Researcher: The target is Immunity protein 8 from Bacillota, possibly a single domain of it: MVVPVLKATHTFFEPETEDDFCIAVVADIGVLNSDGADQFYFSVISPKAIIKELEDVKVLNGRGYLIVQKFNLDIVRKEINKILEDCIRPTWDEVAKAINRHLNWEYDNIQYETLEEAMARLNKDN

The starting binder is a nanobody: DVQLQESGGGLVQAGGSLRLSCAASGSISSFQVTGWWRQAPGKEREFVARITSDGDTELADSVKGRFTISIDSAENTLALQMNRLKPEDTAVYYCFAFRFRFYWGQGTQVTVSS

Backbone model:
């Protein structure tokens, strides 16, 4: 069984105000007692920022969001650790897919392209 | 529905320069942050640079003084100027943008020889 561990969290900017923010977060999650990690990204969002996003969209799907009243990385890390407790699987790919139900796995958005398709695209660009 | 498309990658000799561009289907200036990540063969993805909507920049220590990030509002593009390139800069470079959620480009290959 592969046990996921939170190794680090990264943010790109500070909250604009205490109660109105949406902060980009990237979590480094890897295997216990192993070097390396995959990156999982998500938004930490306040209720006021949700209302603002709903002005732009008709529906907000909750996946990839952690909703908090105030930005606090300790609360965020605790919630990530709760998610990880339910993501123990026989392989890393299965673990990462389980985490991906909650947080966006960096490799979930990879579009596979065959060598033939890549060569056709490059020739068209010539 | 936001789409990001990188361009400007290629092969260059060590010490050379490249300029990457990222075009967005929406207004680049509407994002809270835009930036670049890269992934070298056999290595993990790493942060390269980001710029906020109010112009604040941050670059990874490994590229400070060599790379510059900017937004061209007239062309609606994000740019990464890469100078004094080294073989260790060889990677696929990904554009990203954030407003409420992350958006990612498909990547552009940069290869630095010698």
């Amino acid at each position: 069984m592969v046990v996921p561990v939170l190794k680090a969290t990264h943010t790109f900017f500070e909250p604009e105000t205490e109660d109105d923010f949406c902060i980009a977060v990237v979590a480094d999650i890897g295997v216990l007692n192993s070097d390396g990690a995959d990156q999982f990204y998500f938004s930490v969002i306040s209720p006021k920022a949700i209302i603002k996003e709903l002005e732009d969209v008709k529906v907000l799907n909750g996946r990839g969001y952690l909703i908090v009243q105030k930005f606090n990385l300790d609360i965020v890390r605790k919630e990530i650790n709760k998610i990880l407790e339910d993501c123990i699987r026989p392989t890393w790919d299965e673990v990462a897919k389980a985490i991906n139900r909650h947080l966006n796995w960096e490799y979930d958005n990879i579009q596979y392209e065959t060598l033939e398709e890549a060569m056709a695209r490059l020739n068209k660009d010539n | 529905d936001v789409q990001l498309q990188e361009s400007g990658g290629g092969l260059v000799q060590a010490g050379g320069s490249l300029r990457l561009s990222c075009a967005a289907s929406g207004s680049i200036s509407s994002f809270q942050v835009t930036g670049w990540w890269r992934q070298a063969p056999g290595k993990e993805r790493e942060f390269v640079a980001r710029i906020t909507s109010d112009g604040d920049t941050e670059l990874a220590d490994s590229v400070k003084g060599r790379f510059t990030i900017s937004i061209d509002s007239a062309e609606n593009t994000l740019a990464l100027q890469m100078n004094r390139l080294k073989p260790e800069d060889t990677a696929v470079y990904y554009c990203f943008a954030f407003r409420f959620r992350f958006y990612w480009g498909q990547g552009t290959q940069v290869t630095v020889s010698s």

Where do they meet?

Modeller: All structures and outcomes here are predicted, not measured. The nanobody's CDR3 lies across target strands bearing Cys22, Ala24, Val26, Tyr41 and Ser43, and reaches a helix at Glu53. Its other CDRs and framework meet the target loop carrying Phe12 and Phe13. Numbering is sequential along each chain, without an antibody scheme. Each candidate is built on the best design so far, the reference, and compared with it.

Researcher: In CDR1, Gln32 rests against target Phe13 and hydrogen-bonds to the Cys22 backbone. What does Gln32 to Asn do?

Modeller: Predicted binding is about the same, so Gln stays. The shorter Asn keeps the Phe13 contact without the hydrogen bond, suggesting that bond matters little.

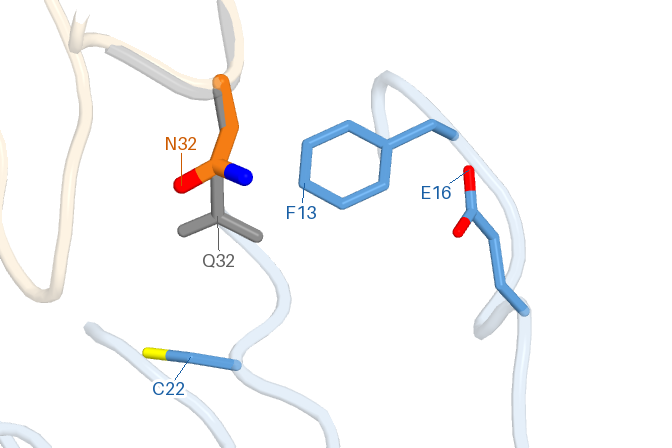
Gln32 to Asn, with the old side chain gray, the new orange, and target Phe13, Glu16 and Cys22 blue. Here and below, any dashes link polar atoms that lie close in one sampled model; the text follows the consensus of the predictions, so the two can differ.

Researcher: And Gln32 to Lys, from those same contacts?

Modeller: Predicted binding is stronger, and Lys32 enters the reference. It makes the same contacts as Gln, so they don't explain the gain.

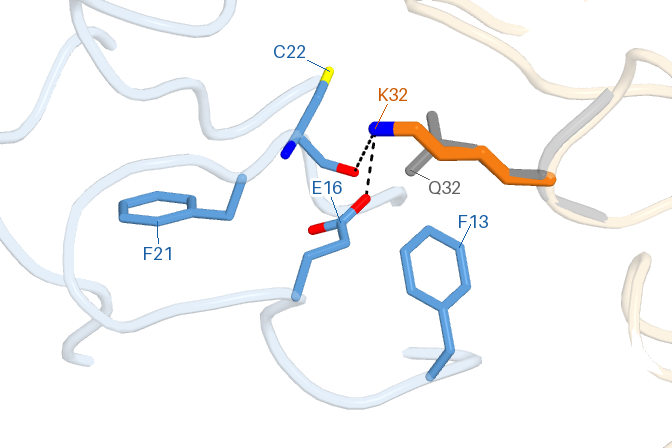
Gln32 to Lys beside target Phe13, Glu16 and Cys22.

Researcher: In CDR3, Phe98 touches target Phe13, Cys22, Ile23, Ala24 and Ser43, while Arg99 grazes Cys22 and Asp56. What about Phe98 to Val with Arg99 to Phe?

Modeller: The pair comes out far behind in the prediction, with no reliable placement on the target. Losing the ring at 98 may contribute, but neither replacement is isolated.

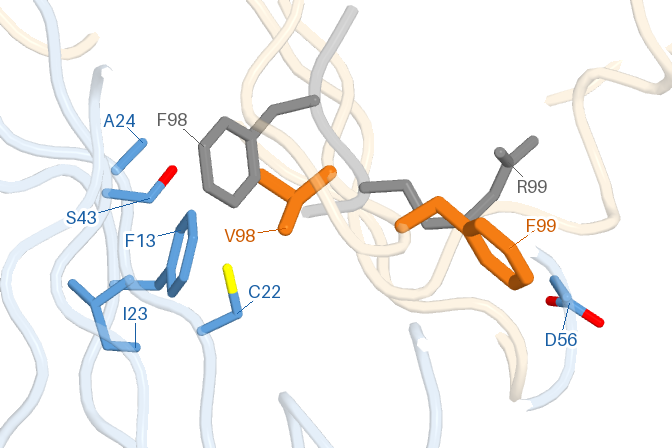
Phe98 to Val and Arg99 to Phe near target Cys22, Ala24 and Asp56.

Researcher: Lys32 contacts target Phe13 and the Cys22 backbone. How does Lys32 to Arg fare?

Modeller: The modelled interface deteriorates. Arg keeps both contacts and adds a salt bridge to target Glu16, but the binder shifts and its Phe98 leaves target Ile23. Accommodating the larger group may cost more than the bridge repays.

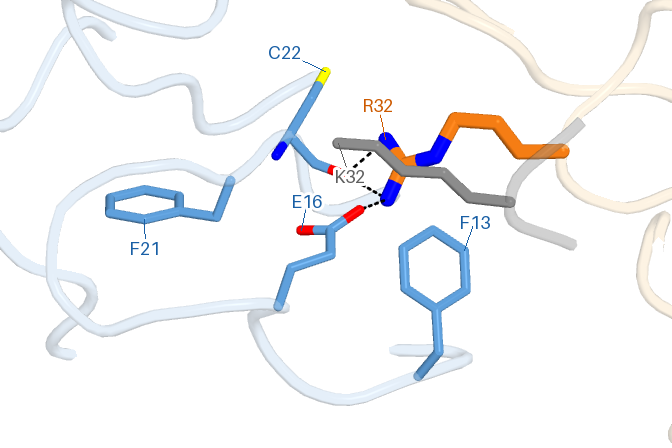
Lys32 to Arg beside target Phe13, Glu16 and Cys22.

Researcher: Phe102 in CDR3 sits among target Phe12, Ala24, Val25, Val26 and Tyr41. What happens with Phe102 to Lys?

Modeller: Predicted binding is far weaker, and no dependable complex emerges. That greasy patch probably suits a ring much better than a buried charge.

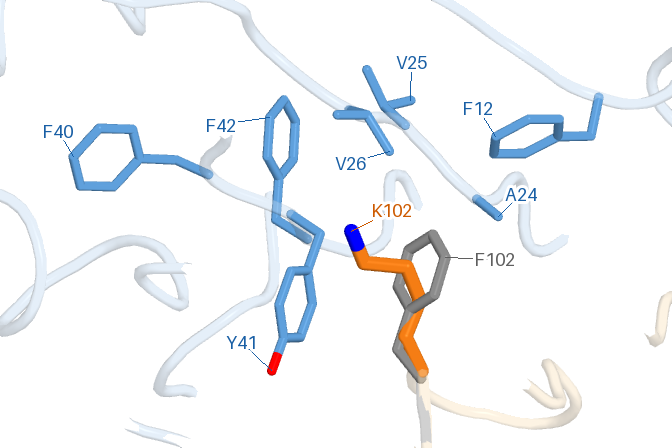
Phe102 to Lys, overlaid on the reference pose, near target Phe12, Val26 and Tyr41.

Researcher: Arg99 skims target Cys22 and Asp56, and nearby Arg101 hydrogen-bonds to target Tyr65. What of Arg99 to Pro with Arg101 to Lys?

Modeller: This candidate comes out behind in the prediction. Pro makes no lasting contact, and Lys only brushes target Ser43 and Tyr65. Binder Phe100 also trades target Lys52 for Ile45. Either the lost hydrogen bond or a stiffened loop could be responsible.

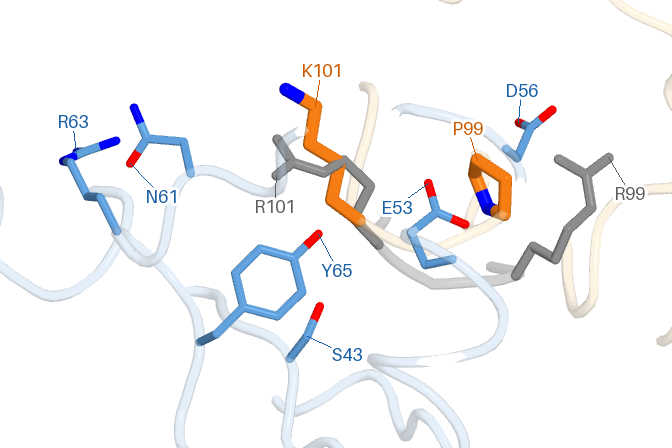
Arg99 to Pro and Arg101 to Lys near target Ser43, Asp56 and Tyr65.

Researcher: What about Arg101 to Tyr alone, at that bond to target Tyr65?

Modeller: The modelled interface deteriorates sharply, leaving the binder's position uncertain. A rigid phenol probably cannot reproduce arginine's charge and flexible reach.

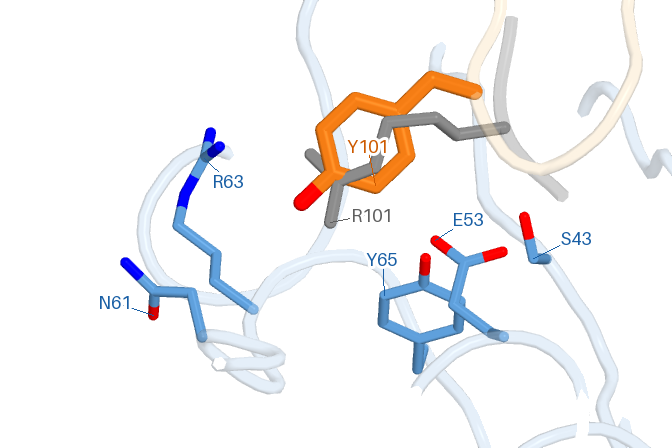
Arg101 to Tyr near target Glu53, Arg63 and Tyr65.

Researcher: And Phe98 to Gln, where the ring covers target Cys22 through Ala24?

Modeller: Predicted binding is much weaker, without a trustworthy pose. A flexible amide may be unable to cover this strand as a ring does.

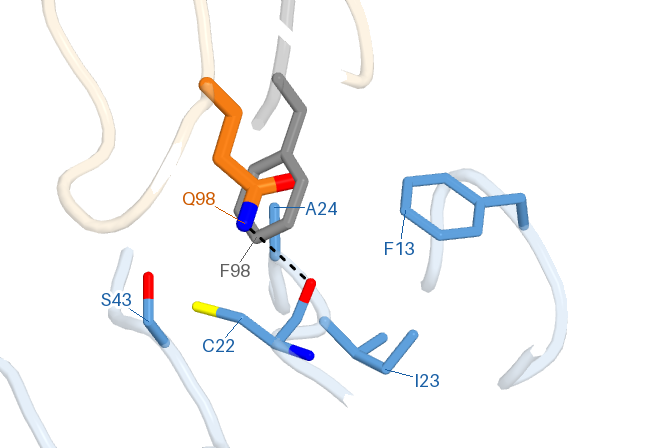
Phe98 to Gln near target Cys22, Ala24 and Ser43.

Researcher: Val33 in CDR1 touches target Phe13. What does Val33 to Ile give?

Modeller: Weaker predicted binding. Ile meets target Phe12 instead, and the binder moves: its Glu44, Arg45 and Phe98 lose target Gly36, Glu106 and Phe13, respectively. An extra carbon seems enough to disturb distant contacts.

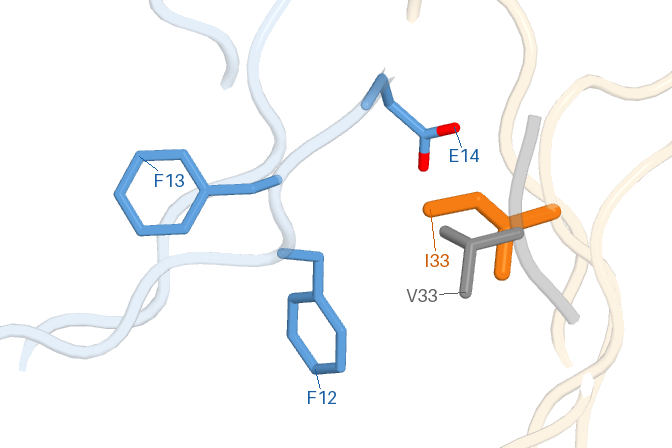
Val33 to Ile beside target Phe12 and Phe13.

Researcher: How about Phe102 to Pro, in the patch around target Val26 and Tyr41?

Modeller: It falls far behind in the prediction, with no convincing arrangement. Proline likely leaves the patch unfilled and may distort the backbone.

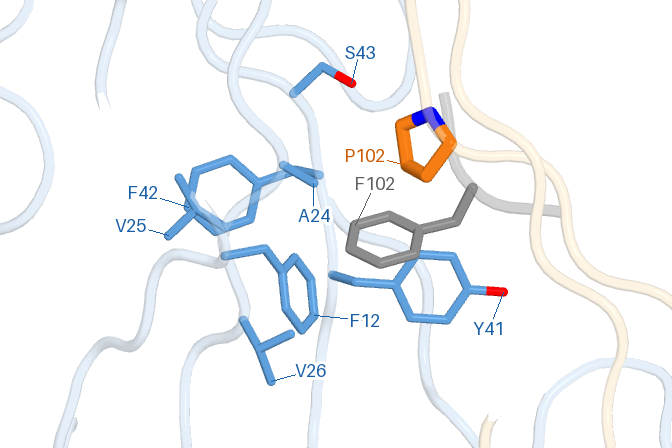
Phe102 to Pro near target Phe12, Val26 and Tyr41.

Researcher: And Arg101 to Phe, again at the bond to target Tyr65?

Modeller: Predicted binding is weaker, and the pose is unresolved. Phe's side chain cannot make that bond. Since Tyr also loses, aromatic rings seem unsuited here.

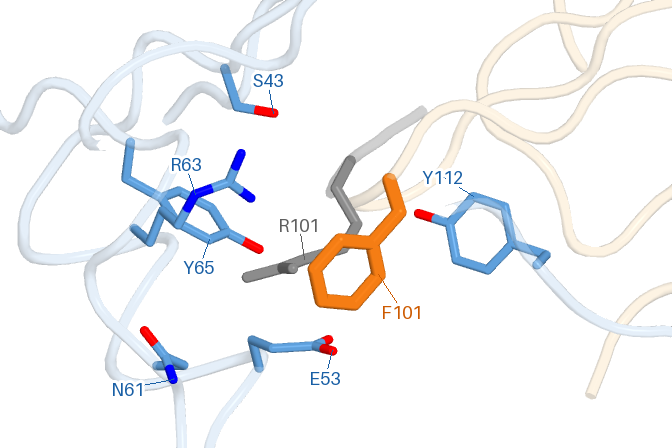
Arg101 to Phe near target Glu53, Arg63 and Tyr65.

Researcher: Phe98 spans target Phe13, Cys22 through Ala24, and Ser43. What follows from Phe98 to His?

Modeller: The modelled interface improves, and His98 joins Lys32 in the reference. His stays against target Cys22 and Ala24 and hydrogen-bonds to Ser43. Given Gln's result, the advantage may lie in combining polarity with a flat ring. The gain comes despite binder Lys32 and Trp104 losing hydrogen bonds to target Cys22 and Tyr41.

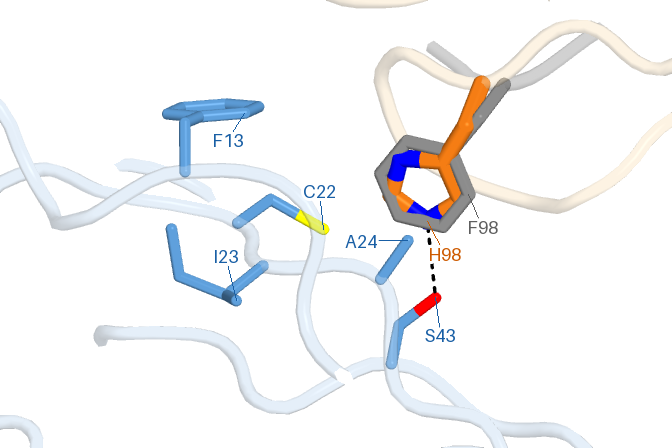
Phe98 to His near target Cys22, Ala24 and Ser43.

Researcher: Phe100 in CDR3 lies against target Cys22, Ala49 and Glu53, its backbone bonded to Ser43 and Tyr65. What about Phe100 to Arg?

Modeller: Predicted binding is far weaker. The backbone bonds survive, Arg forms a salt bridge with target Glu53, and binder Arg101 gains contacts. However, packing against target Cys22 and Ala49 disappears, and binder Trp37 leaves target Val26. Nonpolar contact apparently matters more here than pairing charges.

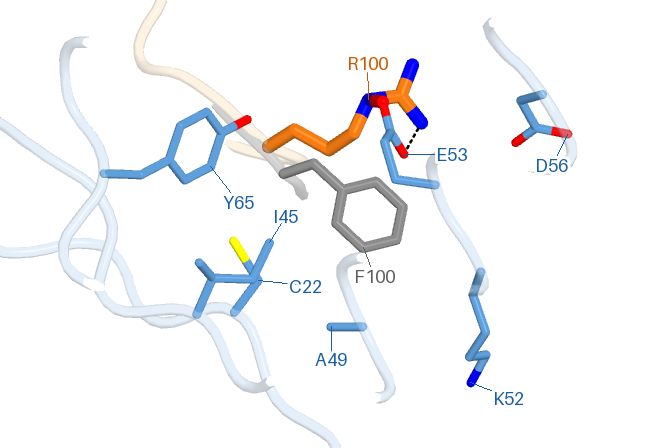
Phe100 to Arg near target Cys22, Ala49 and Glu53.

Researcher: And Phe100 to Asn, in the same spot?

Modeller: That comes out far behind in the prediction. Asn retains the backbone bonds and hydrogen-bonds to target Glu53, but loses Cys22 and Ala49, again suggesting a need for nonpolar bulk. A salt bridge that the reference's Lys32 makes with target Glu16 also goes.

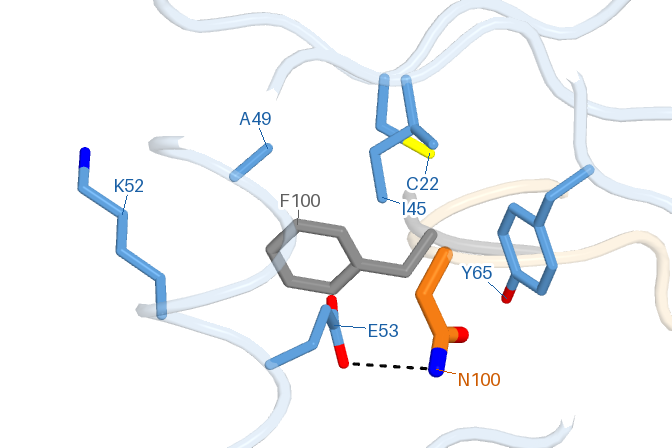
Phe100 to Asn near target Cys22, Ala49 and Glu53.

Researcher: Ser29 in CDR1 has no consistent target contact. What does Ser29 to Asp do?

Modeller: The modelled interface is essentially unchanged, and Ser stays. Asp finds no partner either, which probably explains it.

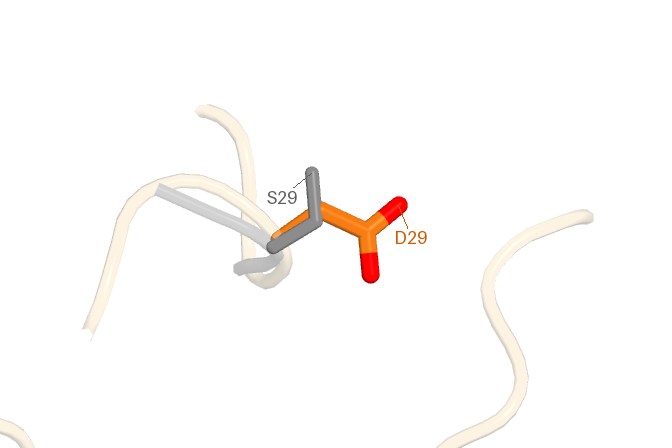
Ser29 to Asp, with the old binder overlaid on the new pose and no target residue close by.

Researcher: Phe96 in CDR3 touches target Phe12, and Phe100 still meets target Cys22, Ala49 and Glu53. What about Phe96 to Met with Phe100 to Leu?

Modeller: They come out about level in the prediction, so neither is kept. Met loses Phe12, while Leu preserves Cys22, Glu53 and the backbone bonds. Position 100 seems not to require a ring, though opposing effects could cancel.

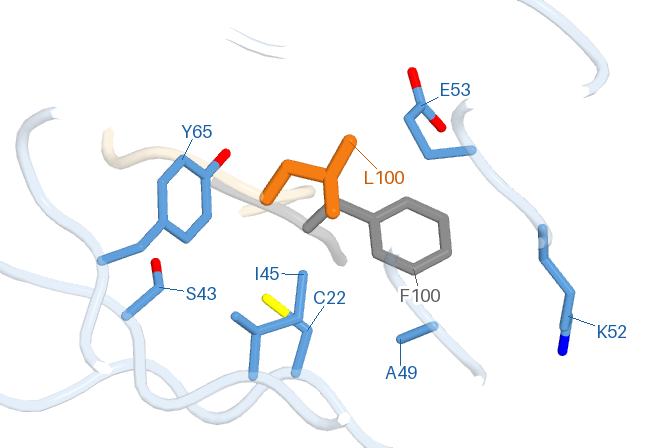
Phe100 to Leu near target Cys22, Glu53 and Tyr65.

Researcher: Thr52 in CDR2 lacks a stable contact. What happens with Thr52 to Leu plus Phe100 to Ile, at that same site by target Cys22?

Modeller: Predicted binding is far stronger, and both enter the reference. Leu52 reaches target Phe13. Ile100 nestles against target Cys22, Glu53 and Tyr65 with its backbone bonds intact, and binder Arg99 gains a salt bridge to Glu53. Better hydrophobic fit at either site is plausible, but the credit cannot be divided.

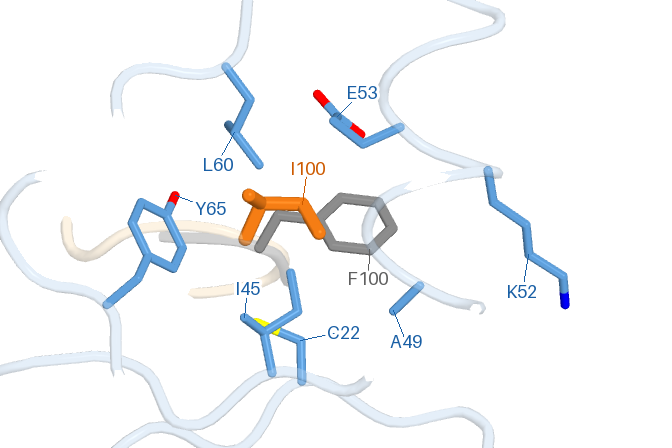
Phe100 to Ile near target Cys22, Glu53 and Tyr65.

Researcher: With Leu52 on target Phe13 and Phe102 in the target's Val26 patch, what of Leu52 to Phe with Phe102 to Lys?

Modeller: The modelled interface deteriorates severely, with no credible pose. Lys102 alone has a similar effect in the earlier candidate, so this says little about Phe52.

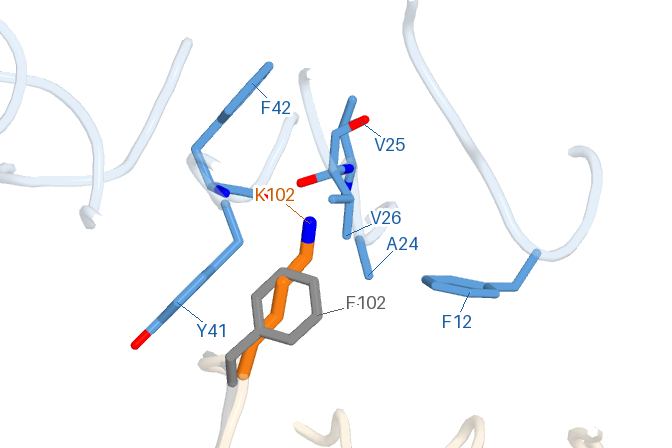
Phe102 to Lys, overlaid on the reference pose, near target Phe12, Val26 and Tyr41.

Researcher: Which design is best overall?

Modeller: The one carrying Gln32 to Lys, Thr52 to Leu, Phe98 to His and Phe100 to Ile. Its interface is confidently modelled, and predicted binding is far stronger than at the start.

Its sequence is: DVQLQESGGGLVQAGGSLRLSCAASGSISSFKVTGWWRQAPGKEREFVARILSDGDTELADSVKGRFTISIDSAENTLALQMNRLKPEDTAVYYCFAHRIRFYWGQGTQVTVSS

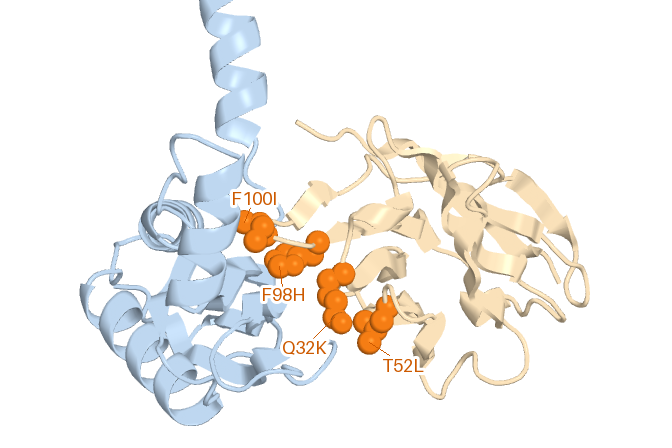
The final complex, with the target pale blue, the binder pale orange and the changed side chains as orange spheres.

Researcher: What does this target want from a binder?

Modeller: The predictions favor a CDR3 fitted closely to the target's strands: Phe102 in the hydrophobic patch, a ring at 98, preferably His bonding to target Ser43, a sizeable nonpolar residue such as Ile at 100, and Arg retained at 101. Around target Phe13, they favor Lys32, the compact Val33 and, at least alongside Ile100, Leu52. Framework Trp37, Phe47 and Trp104 add packing, and Arg45 pairs with target Glu106, though no candidate tests them.

They disfavor Lys or Pro at 102, aromatics at 101, Arg or Asn at 100, Gln at 98, and anything bulkier than Lys32 or Val33 among the replacements tried. Here, a new salt bridge or hydrogen bond seems a poor trade when it costs nonpolar packing at 100 or shifts the whole binder.